The target is an acylphosphatase-like domain-containing protein from Methanomicrobiales: MKRVKIISKGYVQGVGYREHVRNATFRKNISGYVQYLESDDVEIIAEGQESDLRNFIKEINVSEYPIDVQDMNVTWQEPTGDLKKFEIIRGDKDQELFELIDVAVTRLCRVFENTSMNQEK

The starting binder is a nanobody: QVQLQESGGGLVQPGGSLRLSCAASGSTFSGVNYGWYRQAPGKQREPVAISFVIGFEMYAEPVKGRFTISRDNAQNKVYLQMNSLKPEDTAVYYCWLRNFVLGTLSWGQGTQVTVSS

In silico complex, binder last:
């Protein structure tokens, strides 16, 4: 059992990164949480087996439009054992809905733009 | 560089109306997601309205039915029409747009709206 605190920096807020982080815990038996900081960074707390945590850290260090992790601060800590599952700490309800749809539309428009550019060449 | 400049704020009585405008340079409001958010003293910024490039608009619950977002493509401006204003609408109002190349938001400097008797 190990614990890690991660600060992800870059284009990581308002771009669907918290969901990417939660999805990266799938089948890894990792507990903890992910949240926005006031500094435009994202904080992740994760507990689990060291091999799972190292794979998790690799998966969340991602640059998949519109997400662009430019730096990660990783600090290993003593585990608490008090975390039962992995959760997203969410903000205001309207903000969460607006972000969800904005990111989806942004990704759709990027795909459509790329298809149009390829056809004209 | 995208630059956004809000205007049209001021002091207004409860029940009154204001129209905010936002001018852009370095990008157009055509072909992007754009919107408005606000920040009251001592509170976090909260969304107000968003217009999606696919022709769909959304409003935060506190302003639904009272506020209307719109765009003037010829002047490259967006507007927020605010009707039936309440004291709780008092805030600095910011416009924003989405940069589809980087996926990031650009924000303006803000305009103060004060609703008080």
């Amino acid at each position: 059992m190990k614990r890690v605190k991660i600060i992800s920096k870059g284009y990581v807020q308002g771009v669907g990164y918290r969901e990417h982080v939660r999805n990266a815990t799938f089948r890894k038996n990792i507990s903890g949480y992910v949240q926005y900081l006031e500094s435009d960074d994202v904080e992740i707390i994760a507990e689990g087996q060291e091999s799972d945590l190292r794979n998790f850290i690799k998966e969340i260090n991602v640059s998949e439009y519109p997400i662009d992790v430019q730096d990660m601060n990783v600090t290993w800590q003593e585990p608490t054992g008090d975390l039962k599952k992995f959760e997203i700490i969410r903000g205001d309800k309207d903000q969460e809905l607006f972000e969800l749809i904005d990111v989806a539309v942004t990704r759709l428009c990027r795909v459509f733009e790329n298809t149009s550019m390829n056809q004209e060449k | 560089q995208v630059q956004l400049q809000e205007s049209g704020g001021g002091l207004v009585q409860p029940g009154g109306s204001l129209r905010l405008s936002c001018a852009a340079s370095g990008s157009t409001f055509s072909g992007v997601n754009y919107g408005w958010y606000r920040q009251a003293p001592g509170k976090q910024r909260e969304p107000v309205a968003i217009s999606f490039v696919i022709g769909f608009e959304m409003y935060a619950e506190p302003v639904k039915g009272r506020f209307t977002i719109s765009r003037d493509n010829a002047q490259n401006k967006v507007y927020l029409q605010m009707n039936s204003l309440k004291p709780e609408d008092t805030a600095v109002y910011y416009c924003w747009l989405r940069n589809f190349v980087l996926g990031t938001l650009s924000w303006g400097q803000g305009t103060q709206v004060t609703v008080s008797s």

The complexes here are computed models, and every binding outcome is a prediction drawn from them, not a measurement. Numbering runs sequentially along each chain, not by an antibody scheme.

The site is a helical face with loops alongside. The binder's CDR2 covers a hydrophobic strip made of target Leu97, Phe98, Ile101 and Val105, while its framework meets target Asp94 and Gln95. Beside the strip, target Asp102 pairs with binder Arg98 in CDR3, a loop that also reaches target Tyr11 and Tyr65. Each step makes substitutions in the best design so far, the incumbent.

## Step 1: N33Y, Y59R, R98L, F100I

The variant with N33Y, Y59R, R98L and F100I is predicted to bind far less tightly than the incumbent. Binder Asn33 and Arg98 both engage target Asp102, by a hydrogen bond and a salt bridge respectively, and leucine cannot replace that charge. I suspect the carboxylate is left poorly compensated, but the variant has no reliable pose and any of the substitutions could contribute. None is kept.

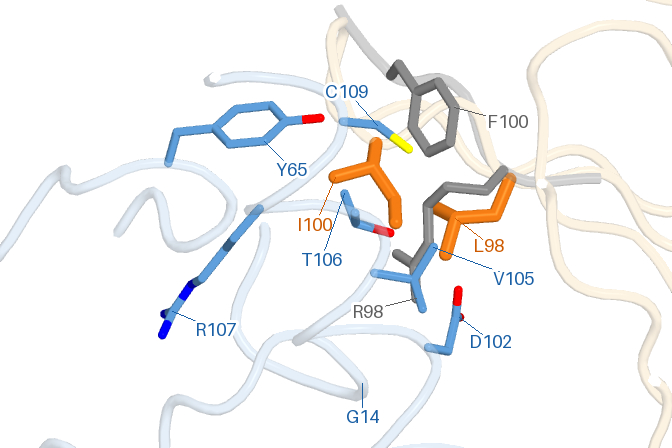
R98L and F100I are overlaid on the earlier pose near target Tyr65, Asp102 and Thr106, with old side chains gray, new ones orange and target residues blue. The close-ups each come from a single predicted structure, whose polar contacts are dashed; the discussion ignores those that don't recur across predictions.

## Step 2: F100I, G103N

The binder takes F100I and G103N, both in CDR3, and predicted binding declines. In the incumbent, Phe100 lies against target Thr106 and Cys109, and binder Gly103 grazes target Val15, Tyr65 and Pro66. Losing either the ring or glycine's flexibility might unsettle the loop, though the model cannot place the variant with confidence. The starting design stays.

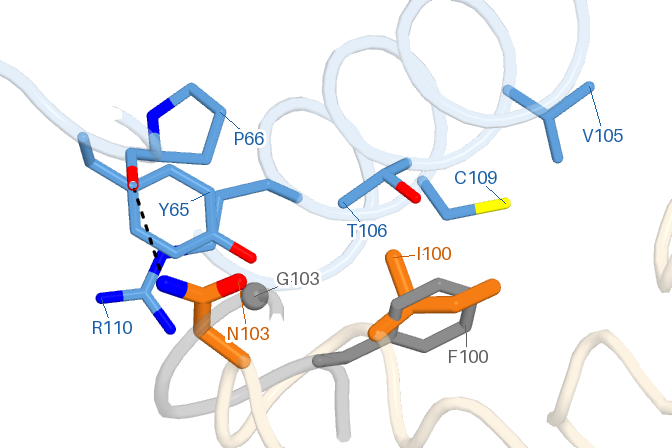
F100I and G103N are shown with target Tyr65, Pro66, Thr106 and Cys109.

## Step 3: G103E

On its own, G103E seems unfavorable to modelled binding, and it is dropped. It puts a carboxylate where the binder's glycine skims target Val15, Tyr65 and Pro66. That largely nonpolar patch may offer an acid little, but there is no trustworthy pose to check this against.

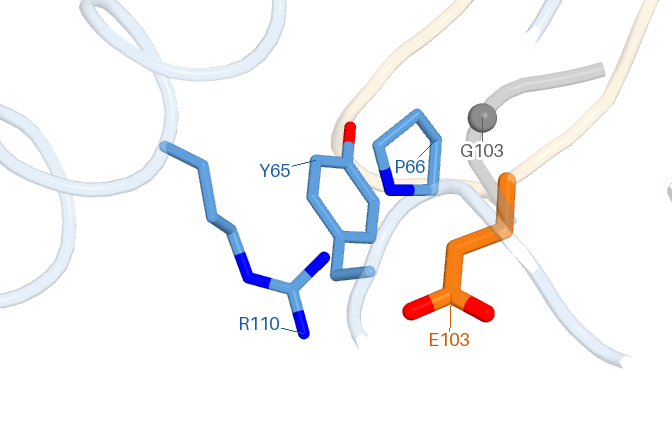
G103E is overlaid on the earlier pose beside target Tyr65, Pro66 and Arg110.

## Step 4: L105N

For L105N, predicted binding moves upward. The old CDR3 leucine only brushes target Asp102, and the asparagine only brushes target Gln13. Elsewhere, binder Glu46 comes to rest on target Gln95. These light contacts do not really explain the gain, but Asn105 is carried forward.

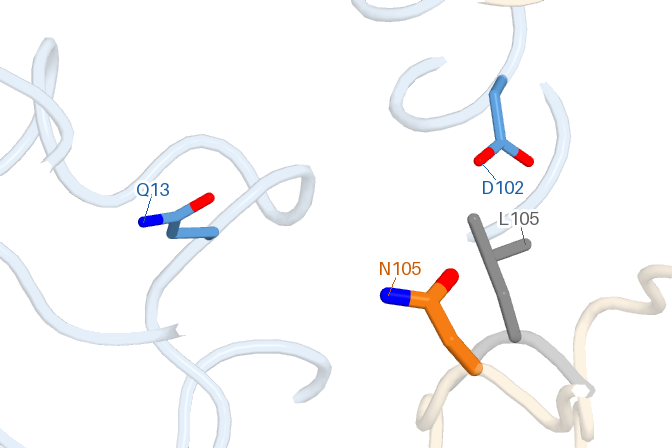
L105N is shown with target Gln13 and Asp102.

## Step 5: F52Y, M58L, N99D, G103R

As I read the prediction, F52Y, M58L, N99D and G103R together are a gain for binding. In CDR2, Tyr52 keeps a ring against target Ile101 and Asp102, reaches Val105 and hydrogen-bonds to the backbone of target Phe98. Binder Leu58 still covers target Leu97 and Phe98 but lets go of Ile101.

In CDR3, position 99 previously had no stable partner and now makes a backbone hydrogen bond to target Tyr65. Binder Arg103 leans on that tyrosine and forms a salt bridge with target Glu113, an acid that might also explain why glutamate fared poorly here. Framework Gln44 picks up target Leu37 and Glu38, while binder Asn33 and Arg98 lose hydrogen bonds. The credit cannot be divided, and the whole set enters the incumbent.

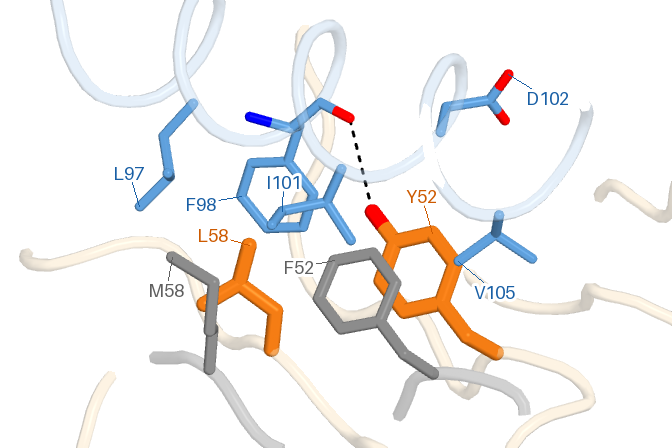
F52Y and M58L are shown with target Leu97, Phe98, Ile101, Asp102 and Val105.

## Step 6: I54V

With I54V, computed affinity falls steeply. Ile54 in CDR2 rests on target Val105, and valine is just one carbon smaller, yet the variant finds no convincing pose. I infer that this hydrophobic contact needs the longer reach. Isoleucine stays.

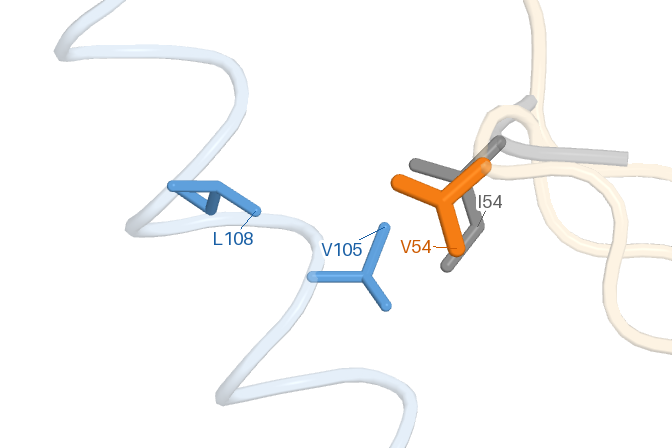
I54V is shown with target Val105 and Leu108.

## Step 7: N33K, Y52W, D99S, R103L

The N33K, Y52W, D99S and R103L variant is expected to bind much more weakly than the incumbent, and it is discarded. Leucine cannot keep binder Arg103's salt bridge to target Glu113, and tryptophan puts a larger ring where binder Tyr52 fits against the helix. Both are plausible costs, but without a dependable pose I cannot separate them from the changes at binder positions 33 and 99.

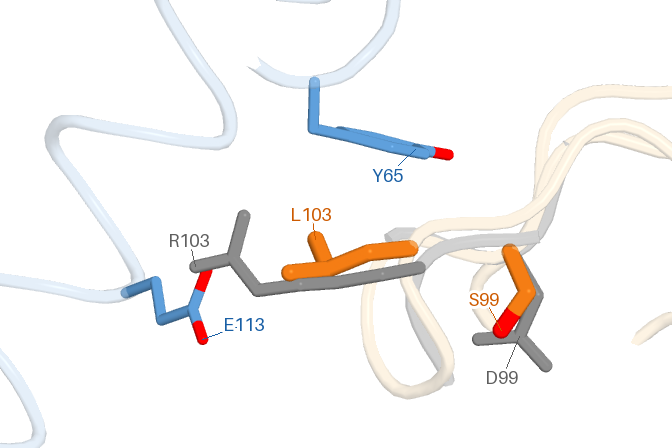
R103L and D99S are overlaid on the earlier pose with target Tyr65 and Glu113.

## Step 8: F56V, W96A, R98F, T104L

The substitutions are F56V, W96A, R98F and T104L, and the result is a large decline in predicted binding. Binder Phe56 and Trp96 touch the target only lightly, and Thr104 bonds through its backbone to target Tyr65. My first suspect is therefore R98F, which removes the charge paired with target Asp102. The variant's placement is too uncertain to confirm this, and the incumbent stands.

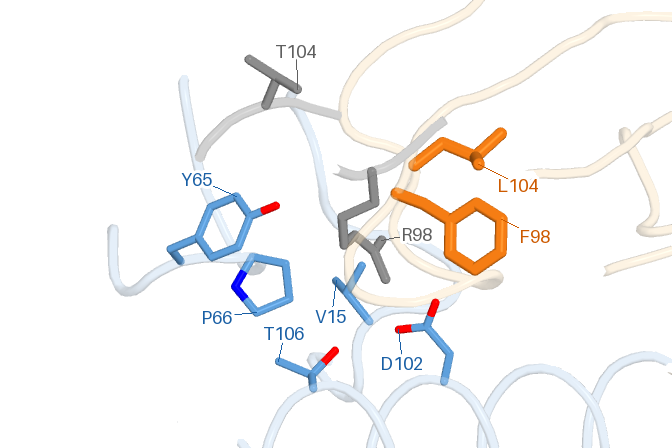
R98F and T104L are overlaid on the earlier pose near target Tyr65, Pro66 and Asp102.

## Step 9: G31Y

Placed in the incumbent, G31Y appears favorable to modelled binding. The CDR1 glycine has no lasting contact, whereas tyrosine just reaches target Cys109, Phe112 and Glu113, perhaps covering a little more of the helix. Binder Trp96 also gains a hydrogen bond to target Tyr11, while binder Tyr52 loses its bond to the target backbone, so the benefit may be partly indirect. Tyr31 is kept.

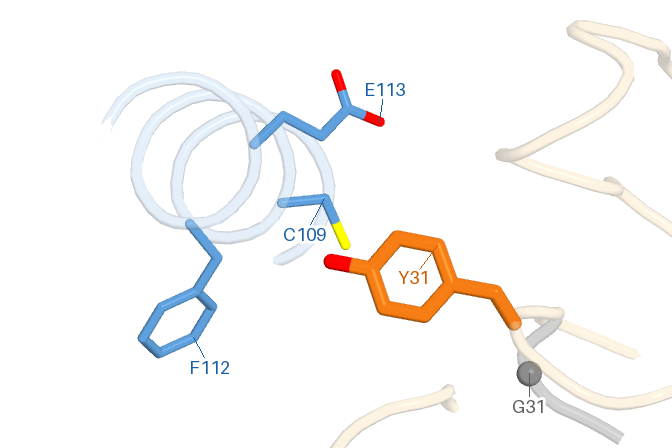
G31Y is shown with target Cys109, Phe112 and Glu113.

## Step 10: F100Y

For F100Y, the predicted direction of binding is downward. The CDR3 ring stays on target Thr106 and Cys109, but leaves Tyr65, meets Val105 and hydrogen-bonds to Asp102. The framework shifts too, gaining hydrogen bonds to target Glu38 but losing the salt bridge from binder Arg45 to target Asp40. The new bonds apparently do not repay the rearrangement, and the variant is set aside.

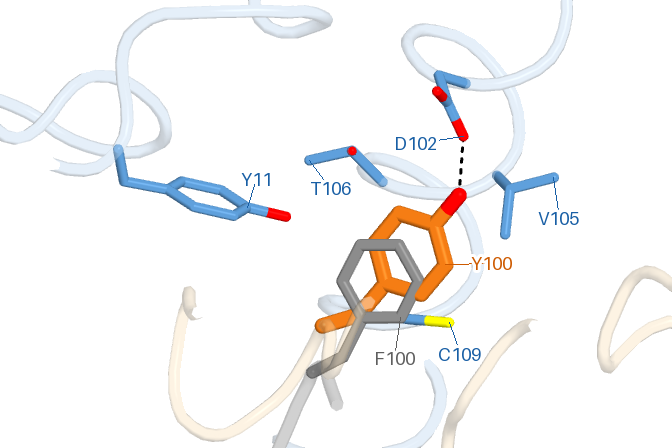
F100Y is shown near target Asp102, Val105, Thr106 and Cys109, with the old binder laid onto the new pose.

## Step 11: W96Y

Going by the model, I count W96Y as a loss for binding. Trp96, at the base of CDR3, hydrogen-bonds to target Tyr11, while its replacement merely grazes target Asp102. Binder Phe100 also comes off target Tyr65. Tyrosine presumably cannot put its polar group where the indole does, and tryptophan stays.

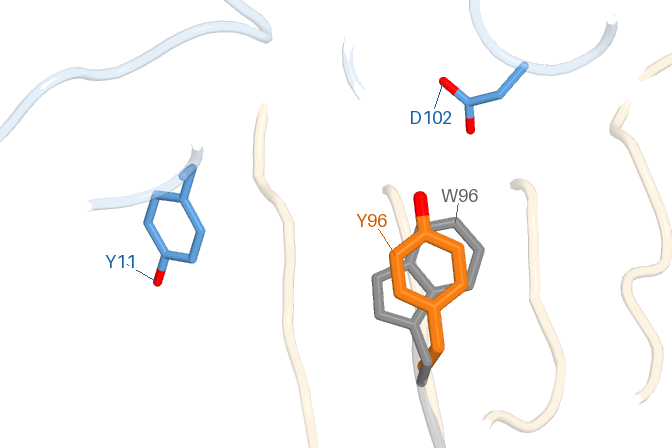
W96Y is shown with target Tyr11 and Asp102.

## Step 12: N33V, V53I, I54V, D99E

Where N33V, V53I, I54V and D99E are made, predicted affinity drops sharply. No clear pose emerges. Binder positions 33, 53 and 99 make only glancing contacts in the incumbent, while Ile54 sits on target Val105. Since I54V was very costly alone, it may be enough to account for this. All are rejected.

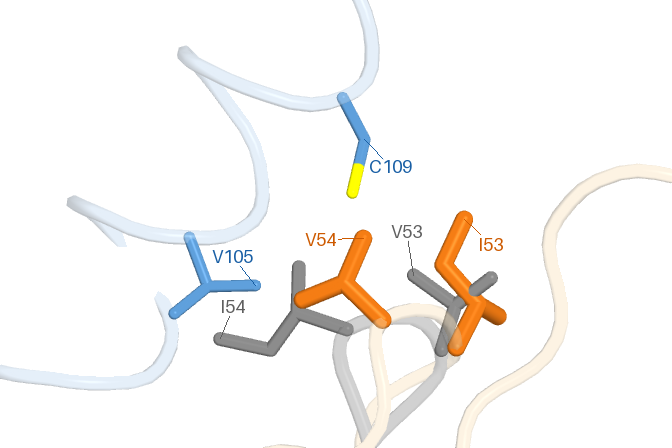
V53I and I54V are shown with target Val105 and Cys109.

## Step 13: F100Y, V101A

The F100Y and V101A variant is predicted to bind far less tightly than the incumbent. Binder Tyr100 again trades target Tyr65 for Asp102 and Val105, and this time binder Trp96 loses its bond to target Tyr11. Neither valine nor alanine at binder position 101 holds a contact, so the added damage may come through the shape of CDR3. The pair is not kept.

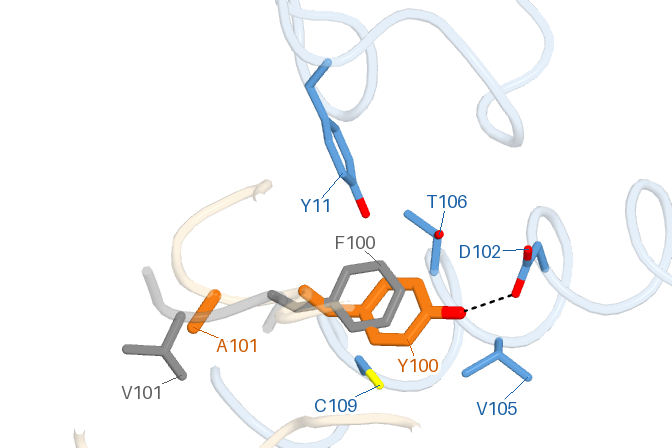
F100Y and V101A are shown near target Tyr11, Asp102 and Thr106, with the old binder laid onto the new pose.

## Step 14: E57I, F100Y

The binder receives E57I and F100Y, and predicted binding improves. Now Tyr100 keeps phenylalanine's contacts with target Tyr65, Thr106 and Cys109, adds Val105 and hydrogen-bonds to Thr106. In the framework, Gln39 bonds to the backbone of target Glu38, and binder Trp107 settles against target Tyr11.

Only E57I distinguishes this variant from that of step 10, so it makes the difference when Tyr100 is present. Yet neither residue at this CDR2 position steadily touches the target. Removing a negative charge might help against an acidic surface, but the contacts do not show how. Both substitutions are carried forward.

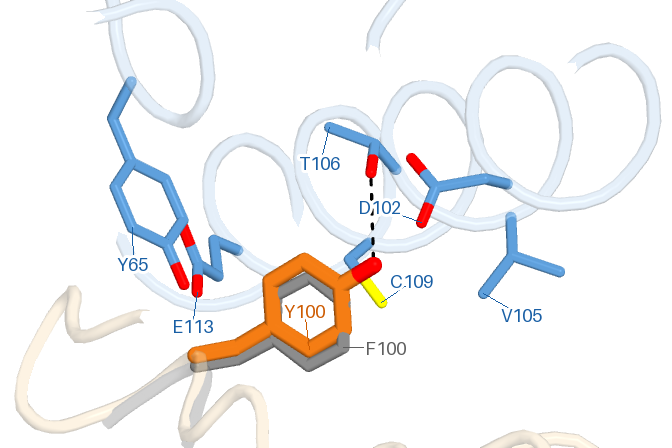
F100Y is shown with target Tyr65, Val105, Thr106 and Cys109.

## Step 15: F56V

F56V seems of little consequence for computed binding. The CDR2 phenylalanine only skims target Ile101, and valine loses that touch, while binder Tyr52 regains its bond to the backbone of target Phe98. The ring is probably peripheral. With no clear gain, the incumbent keeps Phe56.

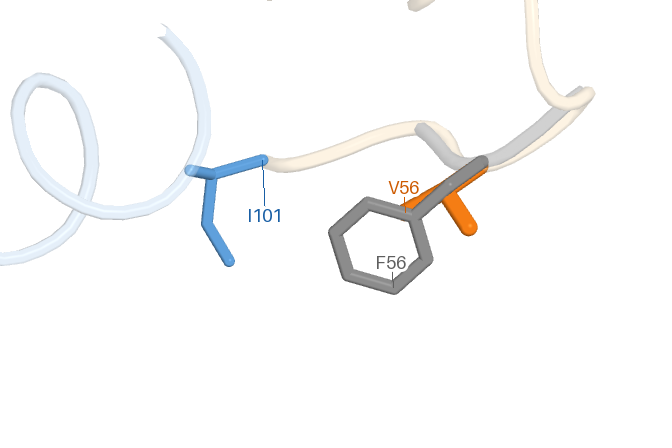
F56V is shown with target Ile101.

## Step 16: Y52I, Y59R

With Y52I and Y59R, predicted binding heads steeply downward. In CDR2, Tyr52 covers target Ile101 and Val105, and binder Tyr59 brushes target Phe98. A branched isoleucine may fill the space of a flat ring poorly. However, the variant has no reliable pose and Y59R was also in the large loss of step 1, so either could be responsible. Both tyrosines stay.

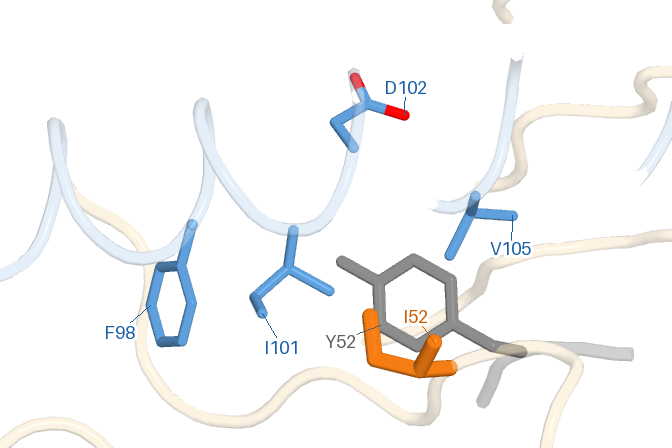
Y52I is shown with target Phe98, Ile101, Asp102 and Val105.

## Step 17: Y52W, Y59M, R98K, D99L

To my eye, Y52W, Y59M, R98K and D99L amount to a heavy loss in modelled binding. Binder Trp52 actually touches more of the helix and hydrogen-bonds to target Asp102, and binder position 59 remains marginal. In CDR3, Lys98 keeps the salt bridge to target Asp102 but lacks arginine's packing on target Tyr65 and Pro66 and its bond to Thr106. Binder Leu99 also loses the backbone bond to target Tyr65. This suggests that charge alone is not enough at binder position 98, although R98K is not isolated. The incumbent is unchanged.

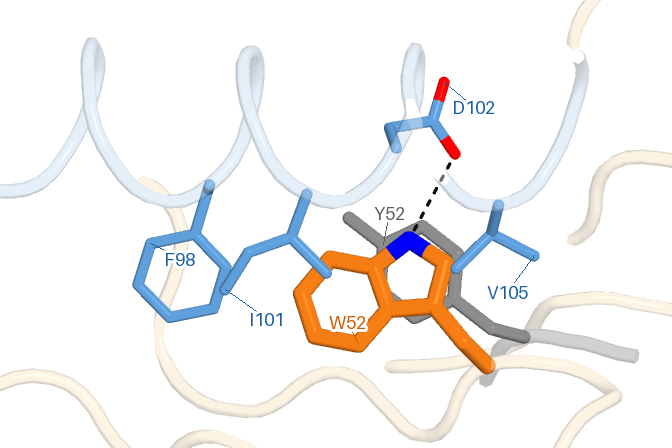
Y52W is shown with target Phe98, Ile101, Asp102 and Val105.

## Step 18: N105L

When N105L restores the starting residue, predicted affinity falls a long way. By now binder Asn105 lies against target Tyr11 and hydrogen-bonds to the backbone of target Pro66. Leucine has no side-chain amide and holds neither contact. Binder Trp96 and Arg98 also lose their hold on the target's loops, and new helix contacts from binder Asn33 and Tyr52 do not compensate. Asparagine seems to help seat CDR3, and it stays.

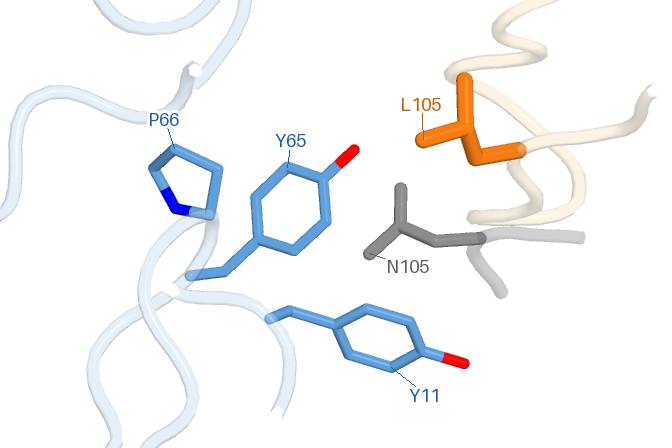
N105L is shown with target Tyr11, Tyr65 and Pro66.

## The resulting design

The best design is that of step 14, carrying G31Y, F52Y, E57I, M58L, N99D, F100Y, G103R and L105N. It has a confidently modelled interface and is predicted to bind far better than the start.

Its sequence is: QVQLQESGGGLVQPGGSLRLSCAASGSTFSYVNYGWYRQAPGKQREPVAISYVIGFILYAEPVKGRFTISRDNAQNKVYLQMNSLKPEDTAVYYCWLRDYVLRTNSWGQGTQVTVSS

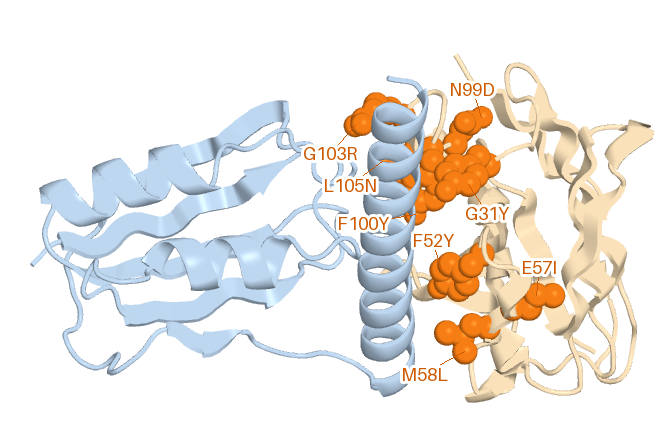
The final complex is shown with the target pale blue, the binder pale orange and side chains that differ from the start as orange spheres.

## What this target wants

Along the helix, the predictions favor close hydrophobic cover of target Leu97, Phe98, Ile101 and Val105. The binder supplies it with Pro47, Ile50, Leu58, a tyrosine at 52 and the full length of isoleucine at 54, while Tyr31 extends the cover to target Cys109.

Between helix and loops, they favor a CDR3 that both packs and hydrogen-bonds. Binder Arg98 links target Asp102 and Thr106 to Tyr65 and Pro66, binder Trp96 and Asn105 hold target Tyr11, and binder Arg103 lies on target Tyr65. Tyrosine at binder position 100 is favored only alongside Ile57. The framework adds polar contacts, from Gln39 and Arg45 to target Glu38 and Asp40.

The predictions argue against shortening binder Ile54, or placing glutamate at 103, tyrosine at 96 or leucine at 105. Replacing binder Arg98 or Tyr52 also looks costly, though that evidence comes only from combined substitutions. An extra hydrogen bond to target Asp102 is a poor trade in these models when CDR3 loses contact with target Tyr65.